# Mutating a minibinder against (3S)-malyl-CoA thioesterase

This site on the (3S)-malyl-CoA thioesterase of Rhodothalassium salexigens poses a mixed chemical problem. Arginine-rich loops lie beside strands and helices bearing nonpolar side chains, so a binder has to accommodate positive charge, exposed backbone and hydrophobic surface together. All structures and binding outcomes here are computed, and none has been measured.

Target sequence: MTEPAATALSPGVQGVLDGARHRLGLRVYFEDTDTAGIVYHARYLAFFERGRAEYLRAAGIHHGPAWVERDIDTRLGFAVTRCDMEFVRPARLDDWLEIHTEVETSRAASVVVRQCAWRGDTLLVRARIGVAVLDGHGRPRRMPADWRRVLDQMAVPAETMADDTKRDARGAAEGPHGEDKA

Starting binder, 70 residues in four helices: GEEEEEEIFKKALKKLMEIVEILDDNEDLDEEDIEELLNDEDNKPYLAAWAKFLKKYPERLRYFLAALRQ

Co-folded model of the target and the binder:
């Protein structure tokens, strides 16, 4: 008589696609922080990259990185061409972050993505990221129509988004004892 | 030298982004039009330089393509 399996790790799915927004949870580790335990600003590029990758996986879009040369004539991928980040508050060692990812605009050969990093209800970083579609030779190409259709359906244009920066900054300033001021 | 390499990279990235904008702004181009654009003598050397940079620095270029703003 065999006992049932207790618990197994489930490969493959990270985060959740909630309507037009993907949410990815991650833990801040030592490798992400400086000697004071504050997350390096550049680490958010990696956090946001993971968020975009899991967004695409959840949306059913299969692509390869542009720099990988397997089956070079048919491979398409996304590459970041622009990144604007605003650092509102620091993250610290052992924080649990949510990375939120939404497509703002989808075009024939490019996508504008909005991403945020949250600690609970506290906005830490806001980013607007431009990506381009490249073939295996690194040349710009139009994305496949089925990719375009999915991204267009999920897009949330900027005029429909709430302005979280003003409310979050006002709330932080009104805190009676703001120990997380850095 | 190093300064020449940076200038070539900047011009290649600028050209890449110009071509992306053309593709975005002209969705009625067919595949022949796109191939003519990519093979245009004003574009082709920059795309070739871009391809060399991608081969030389594949993991670093993902981060170099991002412009950080404070």
């Amino acid at each position: 008589m065999t006992e049932p399996a207790a618990t197994a790790l489930s490969p493959g799915v990270q985060g959740v696609l909630d309507g037009a927004r993907h949410r990815l949870g991650l833990r801040v580790y030592f490798e992400d922080t400086d000697t004071a335990g504050i997350v390096y600003h550049a680490r958010y590029l990696a956090f946001f990259e993971r968020g975009r990758a899991e967004y695409l996986r959840a949306a059913g879009i299969h692509h390869g990185p542009a720099w990988v040369e397997r089956d070079i004539d048919t491979r398409l991928g996304f590459a970041v061409t622009r990144c604007d980040m605003e650092f509102v508050r620091p993250a610290r060692l052992d924080d649990w972050l949510e990375i939120h990812t939404e497509v703002e605009t989808s075009r024939a050969a490019s996508v504008v993505v909005r991403q945020c990093a949250w600690r609970g209800d506290t906005l830490l970083v806001r980013a607007r990221i431009g990506v381009a579609v490249l073939d295996g030779h690194g040349r710009p190409r139009r994305m496949p129509a089925d990719w375009r259709r999915v991204l267009d359906q999920m897009a949330v244009p900027a005029e429909t988004m709430a302005d979280d920066t003003k409310r979050d900054a006002r709330g932080a300033a009104e805190g009676p004892h703001g120990e997380d001021k850095a | 030298g190093e300064e020449e390499e940076e200038e070539i990279f900047k011009k290649a990235l600028k050209k890449l982004m110009e071509i992306v904008e053309i593709l975005d702004d002209n969705e009625d181009l067919d595949e022949e039009d796109i191939e003519e654009l990519l093979n245009d003598e004003d574009n082709k050397p920059y795309l070739a330089a871009w391809a060399k940079f991608l081969k030389k620095y594949p993991e670093r270029l993902r981060y170099f393509l991002a412009a950080l703003r404070q």

Each trial mutates the working design, the best so far, and is compared with it.

## D24E + E35L + A67G

D24E + E35L + A67G scores far below the starting design, which is retained. Originally, D24 in helix 1 hydrogen-bonds to the target's R107–S110 backbone and S110 side chain, E35 in helix 2 forms salt bridges with target R139 and R141, and A67 has no steady contact. The variant cannot be placed reliably. Glutamate may be too long for the loop, leucine cannot pair with arginine, and glycine may loosen helix 4.

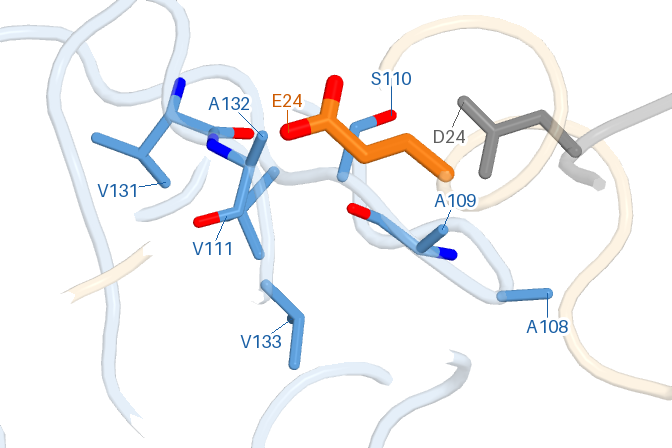
D24E overlaid on the earlier pose near target A108, A109 and S110, with the old side chain gray, the new one orange and target residues blue. Throughout, dashed lines are the polar contacts of just the one model drawn; the description keeps to bonds found in a majority of the models.

## D25P + L54F + K55R + L65F

D25P + L54F + K55R + L65F is expected to be a much weaker binder and is dropped. Its pose is uncertain. Proline removes the charge that pairs D25 with target R107 and may distort helix 1 beside D24. The other mutations could also contribute: L54 originally rests on target G138, L65 grazes target A79–T81, and K55 has no steady partner.

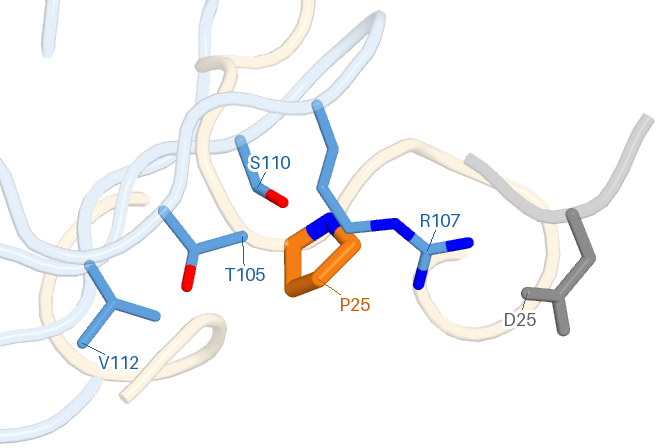
D25P overlaid on the earlier pose near target R107 and S110.

## M17R + L54Y + A66Y + R69D

M17R + L54Y + A66Y + R69D scores above the starting design and becomes the working design. In helix 3, Y54 adds target A79 and L134 to leucine's G138 contact. In helix 4, Y66 extends beyond target L45 to M85 and F87 and hydrogen-bonds to H41. R17 and D69 hydrogen-bond to the backbone of target T81 and C83, respectively, although R17 approaches the like-charged target R82. Broader nonpolar coverage and new backbone bonds plausibly share the credit.

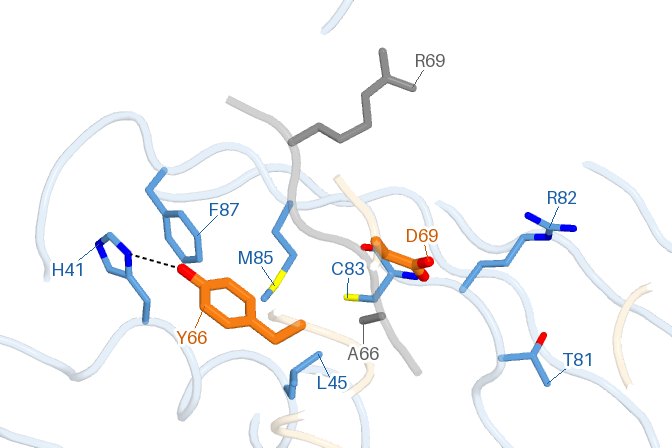
A66Y and R69D near target H41, L45, C83, M85 and F87, with the old binder overlaid on the new pose.

## K55L + R62Q

K55L + R62Q is expected to be a stronger binder and is carried forward. Q62 trades a salt bridge with target E49 for a hydrogen bond, keeps target L45 and adds V80. L55 stays against target H137 but loses lysine's bond to the G136 backbone. Elsewhere, binder A51 and Y63 gain packing while Y66 loses target H41 and F87. Removing two positive charges may suit this arginine-rich site.

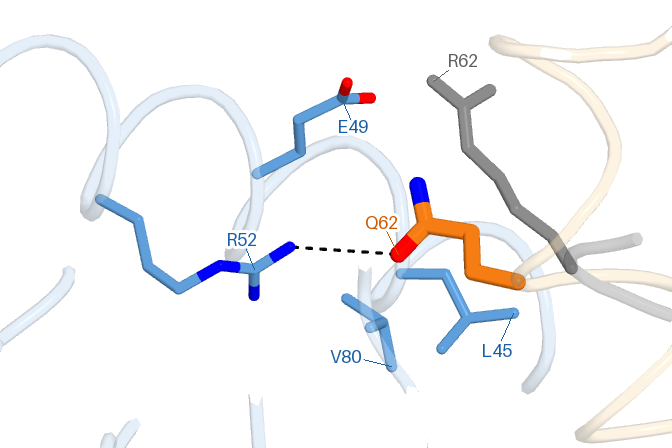
R62Q near target L45, E49, R52 and V80.

## R17Q + Y54M + Q62R + Y66A

R17Q + Y54M + Q62R + Y66A falls far below the working design and is discarded. The pose shifts. Q17 keeps the bond to target T81, but M54 and R62 have no steady partners and A66 only brushes target F78. Losing both rings probably undermines the packing of helices 3 and 4.

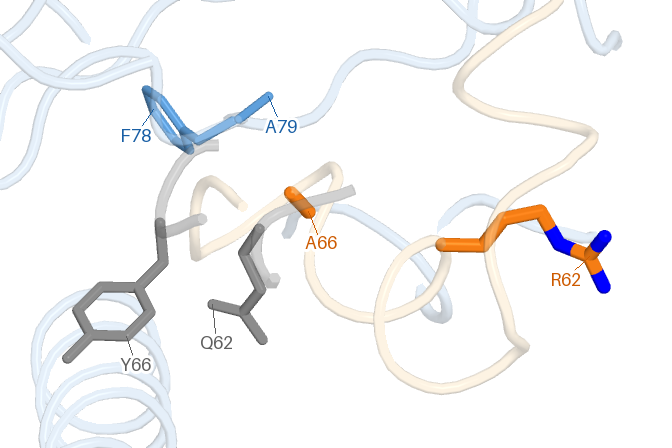
Y66A and Q62R near target F78 and A79, with the old binder overlaid on the new pose.

## L16K + D24T

With L16K + D24T, a much weaker binder is expected, so the working design stands. No dependable pose emerges. Lysine puts a charge where L16 lies against target P140, and threonine lacks the carboxylate suited to the target's A108–S110 backbone amides. Either could be responsible.

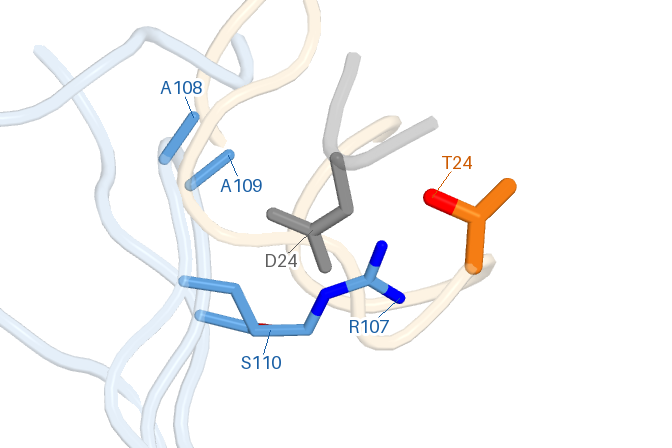
D24T overlaid on the earlier pose near target R107–S110.

## E35I + Y63H

E35I + Y63H scores below the working design and is not kept. I35 forfeits the salt bridges to target R139 and R141, while the smaller H63 holds target L45 but loses A42. Renewed contacts from binder Y66 and D69 apparently do not compensate.

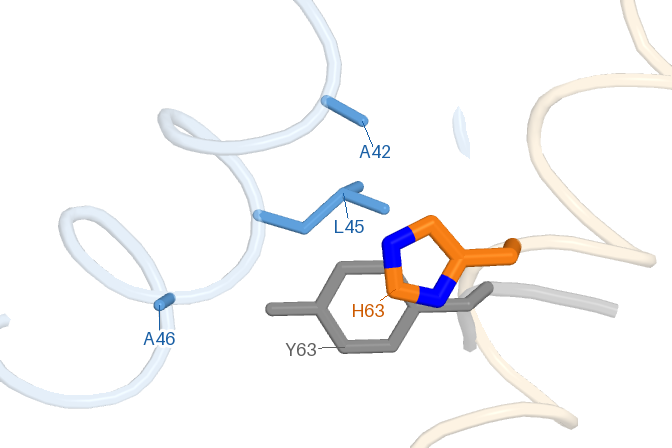
Y63H near target A42, L45 and A46.

## D24W + D25Q + Y54I + Q62W

D24W + D25Q + Y54I + Q62W is set aside as a much weaker predicted binder. Its placement is unresolved. Both carboxylates facing the target's R107 loop disappear, as does the ring against target A79 and L134. Tryptophan may also crowd the space Q62 occupies beside target L45 and V80.

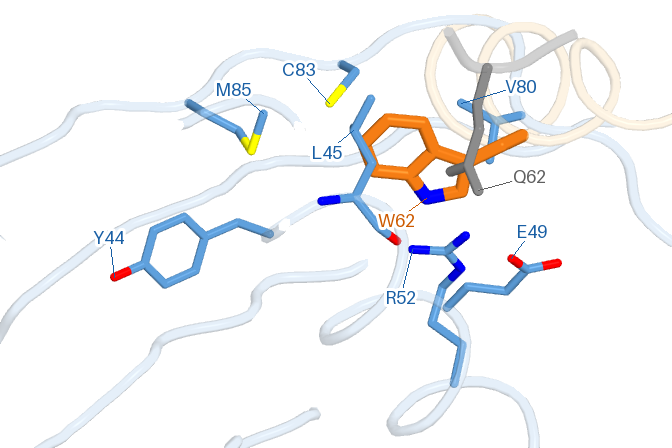
Q62W overlaid on the earlier pose near target L45, E49 and V80.

## D24F + L38W + N39S + L55K

D24F + L38W + N39S + L55K scores far below the working design and is rejected. F24 still touches target R107 but makes none of aspartate's hydrogen bonds, the likeliest cause. W38 preserves leucine's contacts with target R139 and P140, position 39 remains unengaged, and K55 moves from target H137 to I72.

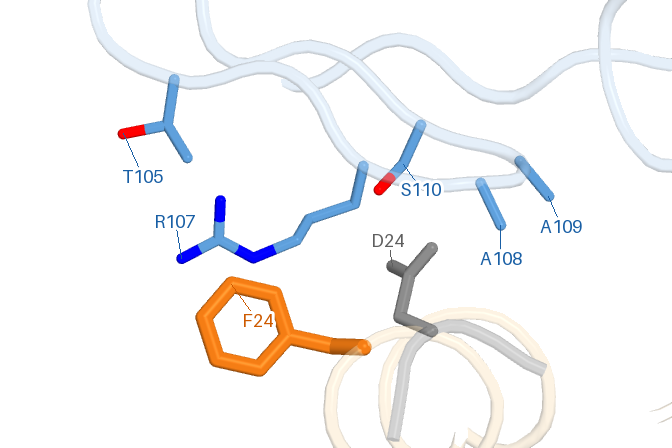
D24F near target R107–S110.

## L55P + Y66D

L55P + Y66D is expected to be a weaker binder, leaving the working design unchanged. P55 loses target H137 and may disturb helix 3. D66, short and charged, leaves the nonpolar patch of target A42, L45 and M85. Binder Q62 also loses its bond to target E49.

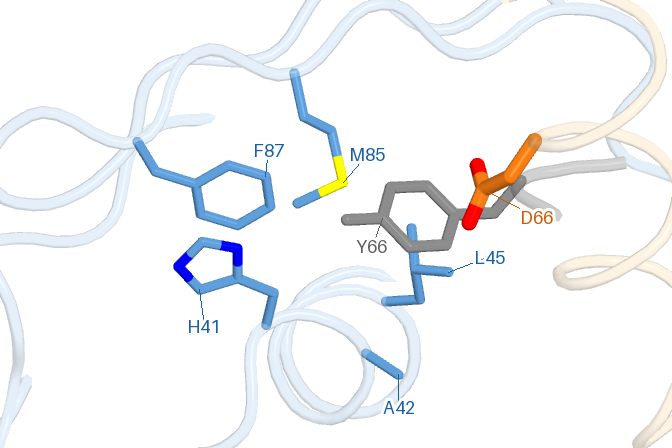
Y66D near target A42, L45 and M85.

## V20A + E35K + Y54F + Q62S

V20A + E35K + Y54F + Q62S lands far below the working design and is abandoned. K35 replaces attraction to target R139 and R141 with likely repulsion. The shortened A20 only skims target A109, and S62 loosens from target L45 and V80 and loses E49. F54 retains all of tyrosine's partners, which points toward the other mutations.

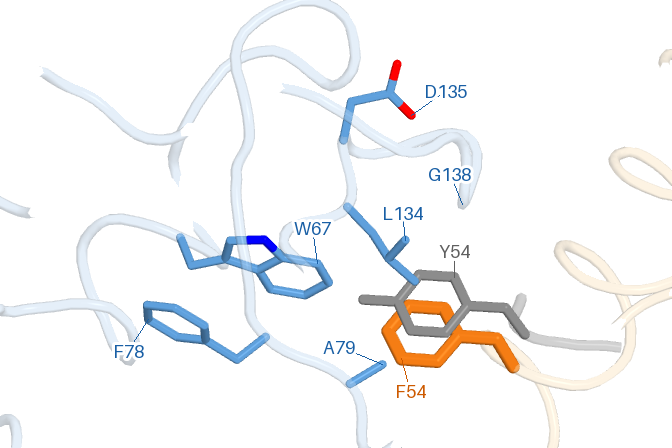
Y54F near target A79, L134 and G138.

## W50F + Y54H + L61T + A67M

W50F + Y54H + L61T + A67M scores about level with the working design and is not adopted. F50 eases away from target L134, while H54 keeps target A79 and L134 but loses G138. T61 grazes target V80, and M67 remains unengaged. Added packing by binder V20 and Y66 may offset the smaller rings.

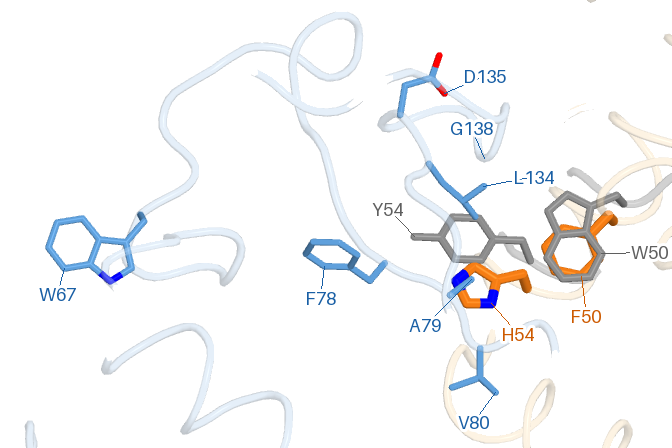
Y54H and W50F near target A79, L134 and G138.

## D42E + Y57F + L65V

D42E + Y57F + L65V is expected to be a stronger binder and replaces the working design. Binder loop positions 42 and 57 have no steady target contact before or after. Position 65 shifts from target T81–C83 to V80–R82, while binder Y66 picks up target C83 and F87 and D69 regains its C83 backbone bond. The smaller valine may let helix 4 settle against the strand, though its effect is not isolated.

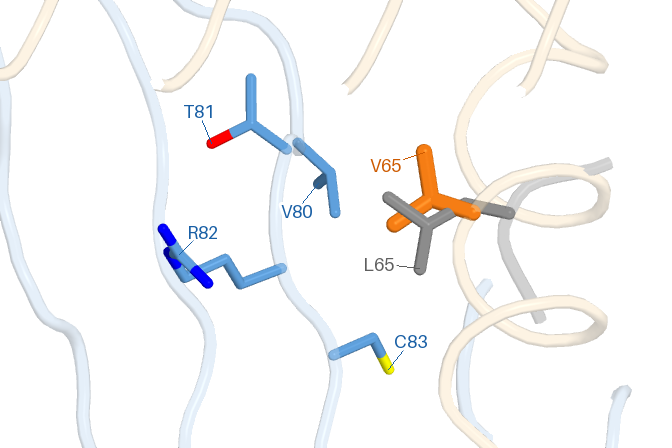
L65V near target V80–C83.

## N26D + E59K

N26D + E59K leaves predicted binding essentially unchanged, and the working design stays. Neither original residue has a steady partner. D26 merely brushes target R142 and K59 remains unengaged, so both charge changes seem peripheral.

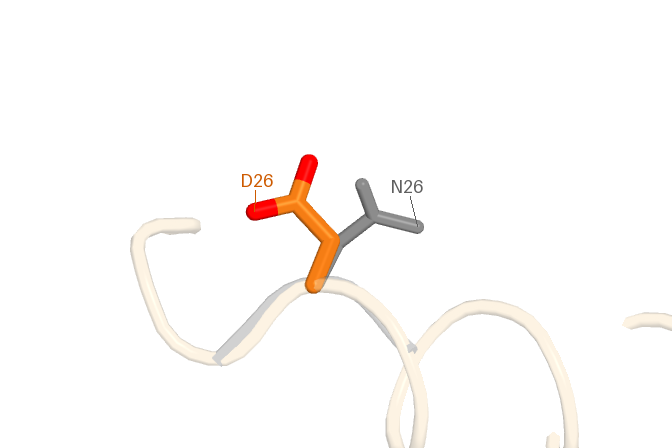
N26D, with no target residue close enough to be drawn.

## L13I + N26L + Y54F + Y66F

L13I + N26L + Y54F + Y66F scores far below the working design and is not retained. F66 loses target A42, L45, M85 and F87 and scarcely reaches C83. I13 loosens from target T81, L26 remains unengaged, and F54 keeps its partners while adding target W67. Lost packing at position 66 is a plausible cause, but the contacts do not explain why so small a change would produce it, since Y66 makes no hydrogen bond to the target in the working design.

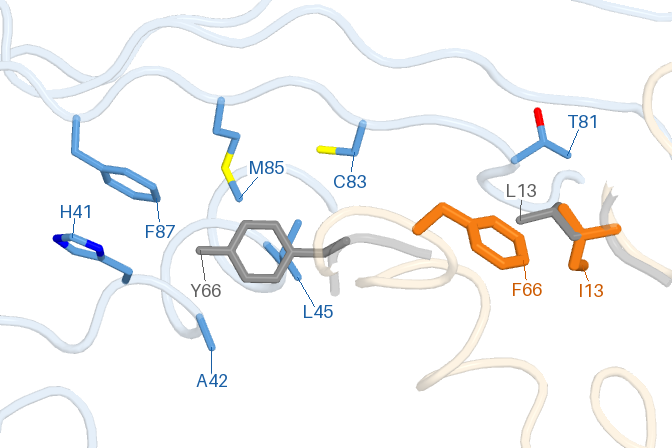
Y66F and L13I near target A42, L45, T81, M85 and F87.

## What the target asks of a binder

The best design carries M17R + D42E + L54Y + K55L + Y57F + R62Q + L65V + A66Y + R69D. It scores far above the start and has a confidently predicted interface.

Final sequence: GEEEEEEIFKKALKKLREIVEILDDNEDLDEEDIEELLNDEENKPYLAAWAKFYLKFPERLQYFVYALDQ

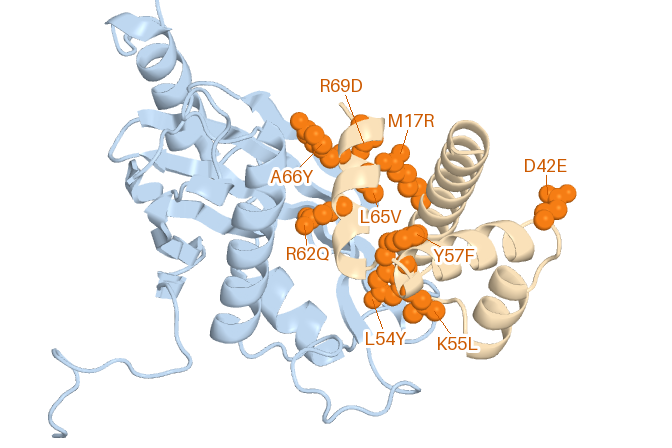
The final complex, with the target pale blue, the binder pale orange and side chains that differ from the start as orange spheres.

The predictions favor acidic residues facing the target's basic loops: binder D24 bonded to R107–S110, D25 paired with R107, E27 with R148, and E31 and E35 with the arginines of R139–R142. Nonpolar binder residues L16, I19, V20, L23 and L38 cover target A109 and P140.

Across the rest of the site, they favor a ring at binder position 54 against target A79 and L134, where histidine appears tolerable, and tyrosines at 63 and 66 over target A42 and L45, with Y66 reaching M85 and F87. Neutral Q62 and compact V65 fit alongside, while binder R17 and D69 bond to the backbone of the target's T81–C83 strand.

The predictions argue against replacing D24, removing or reversing the charge of E35, substituting Y66, and putting proline in the contacting helices. Every variant with one of these changes scores lower, although each also carries other mutations, so the individual costs remain inferred.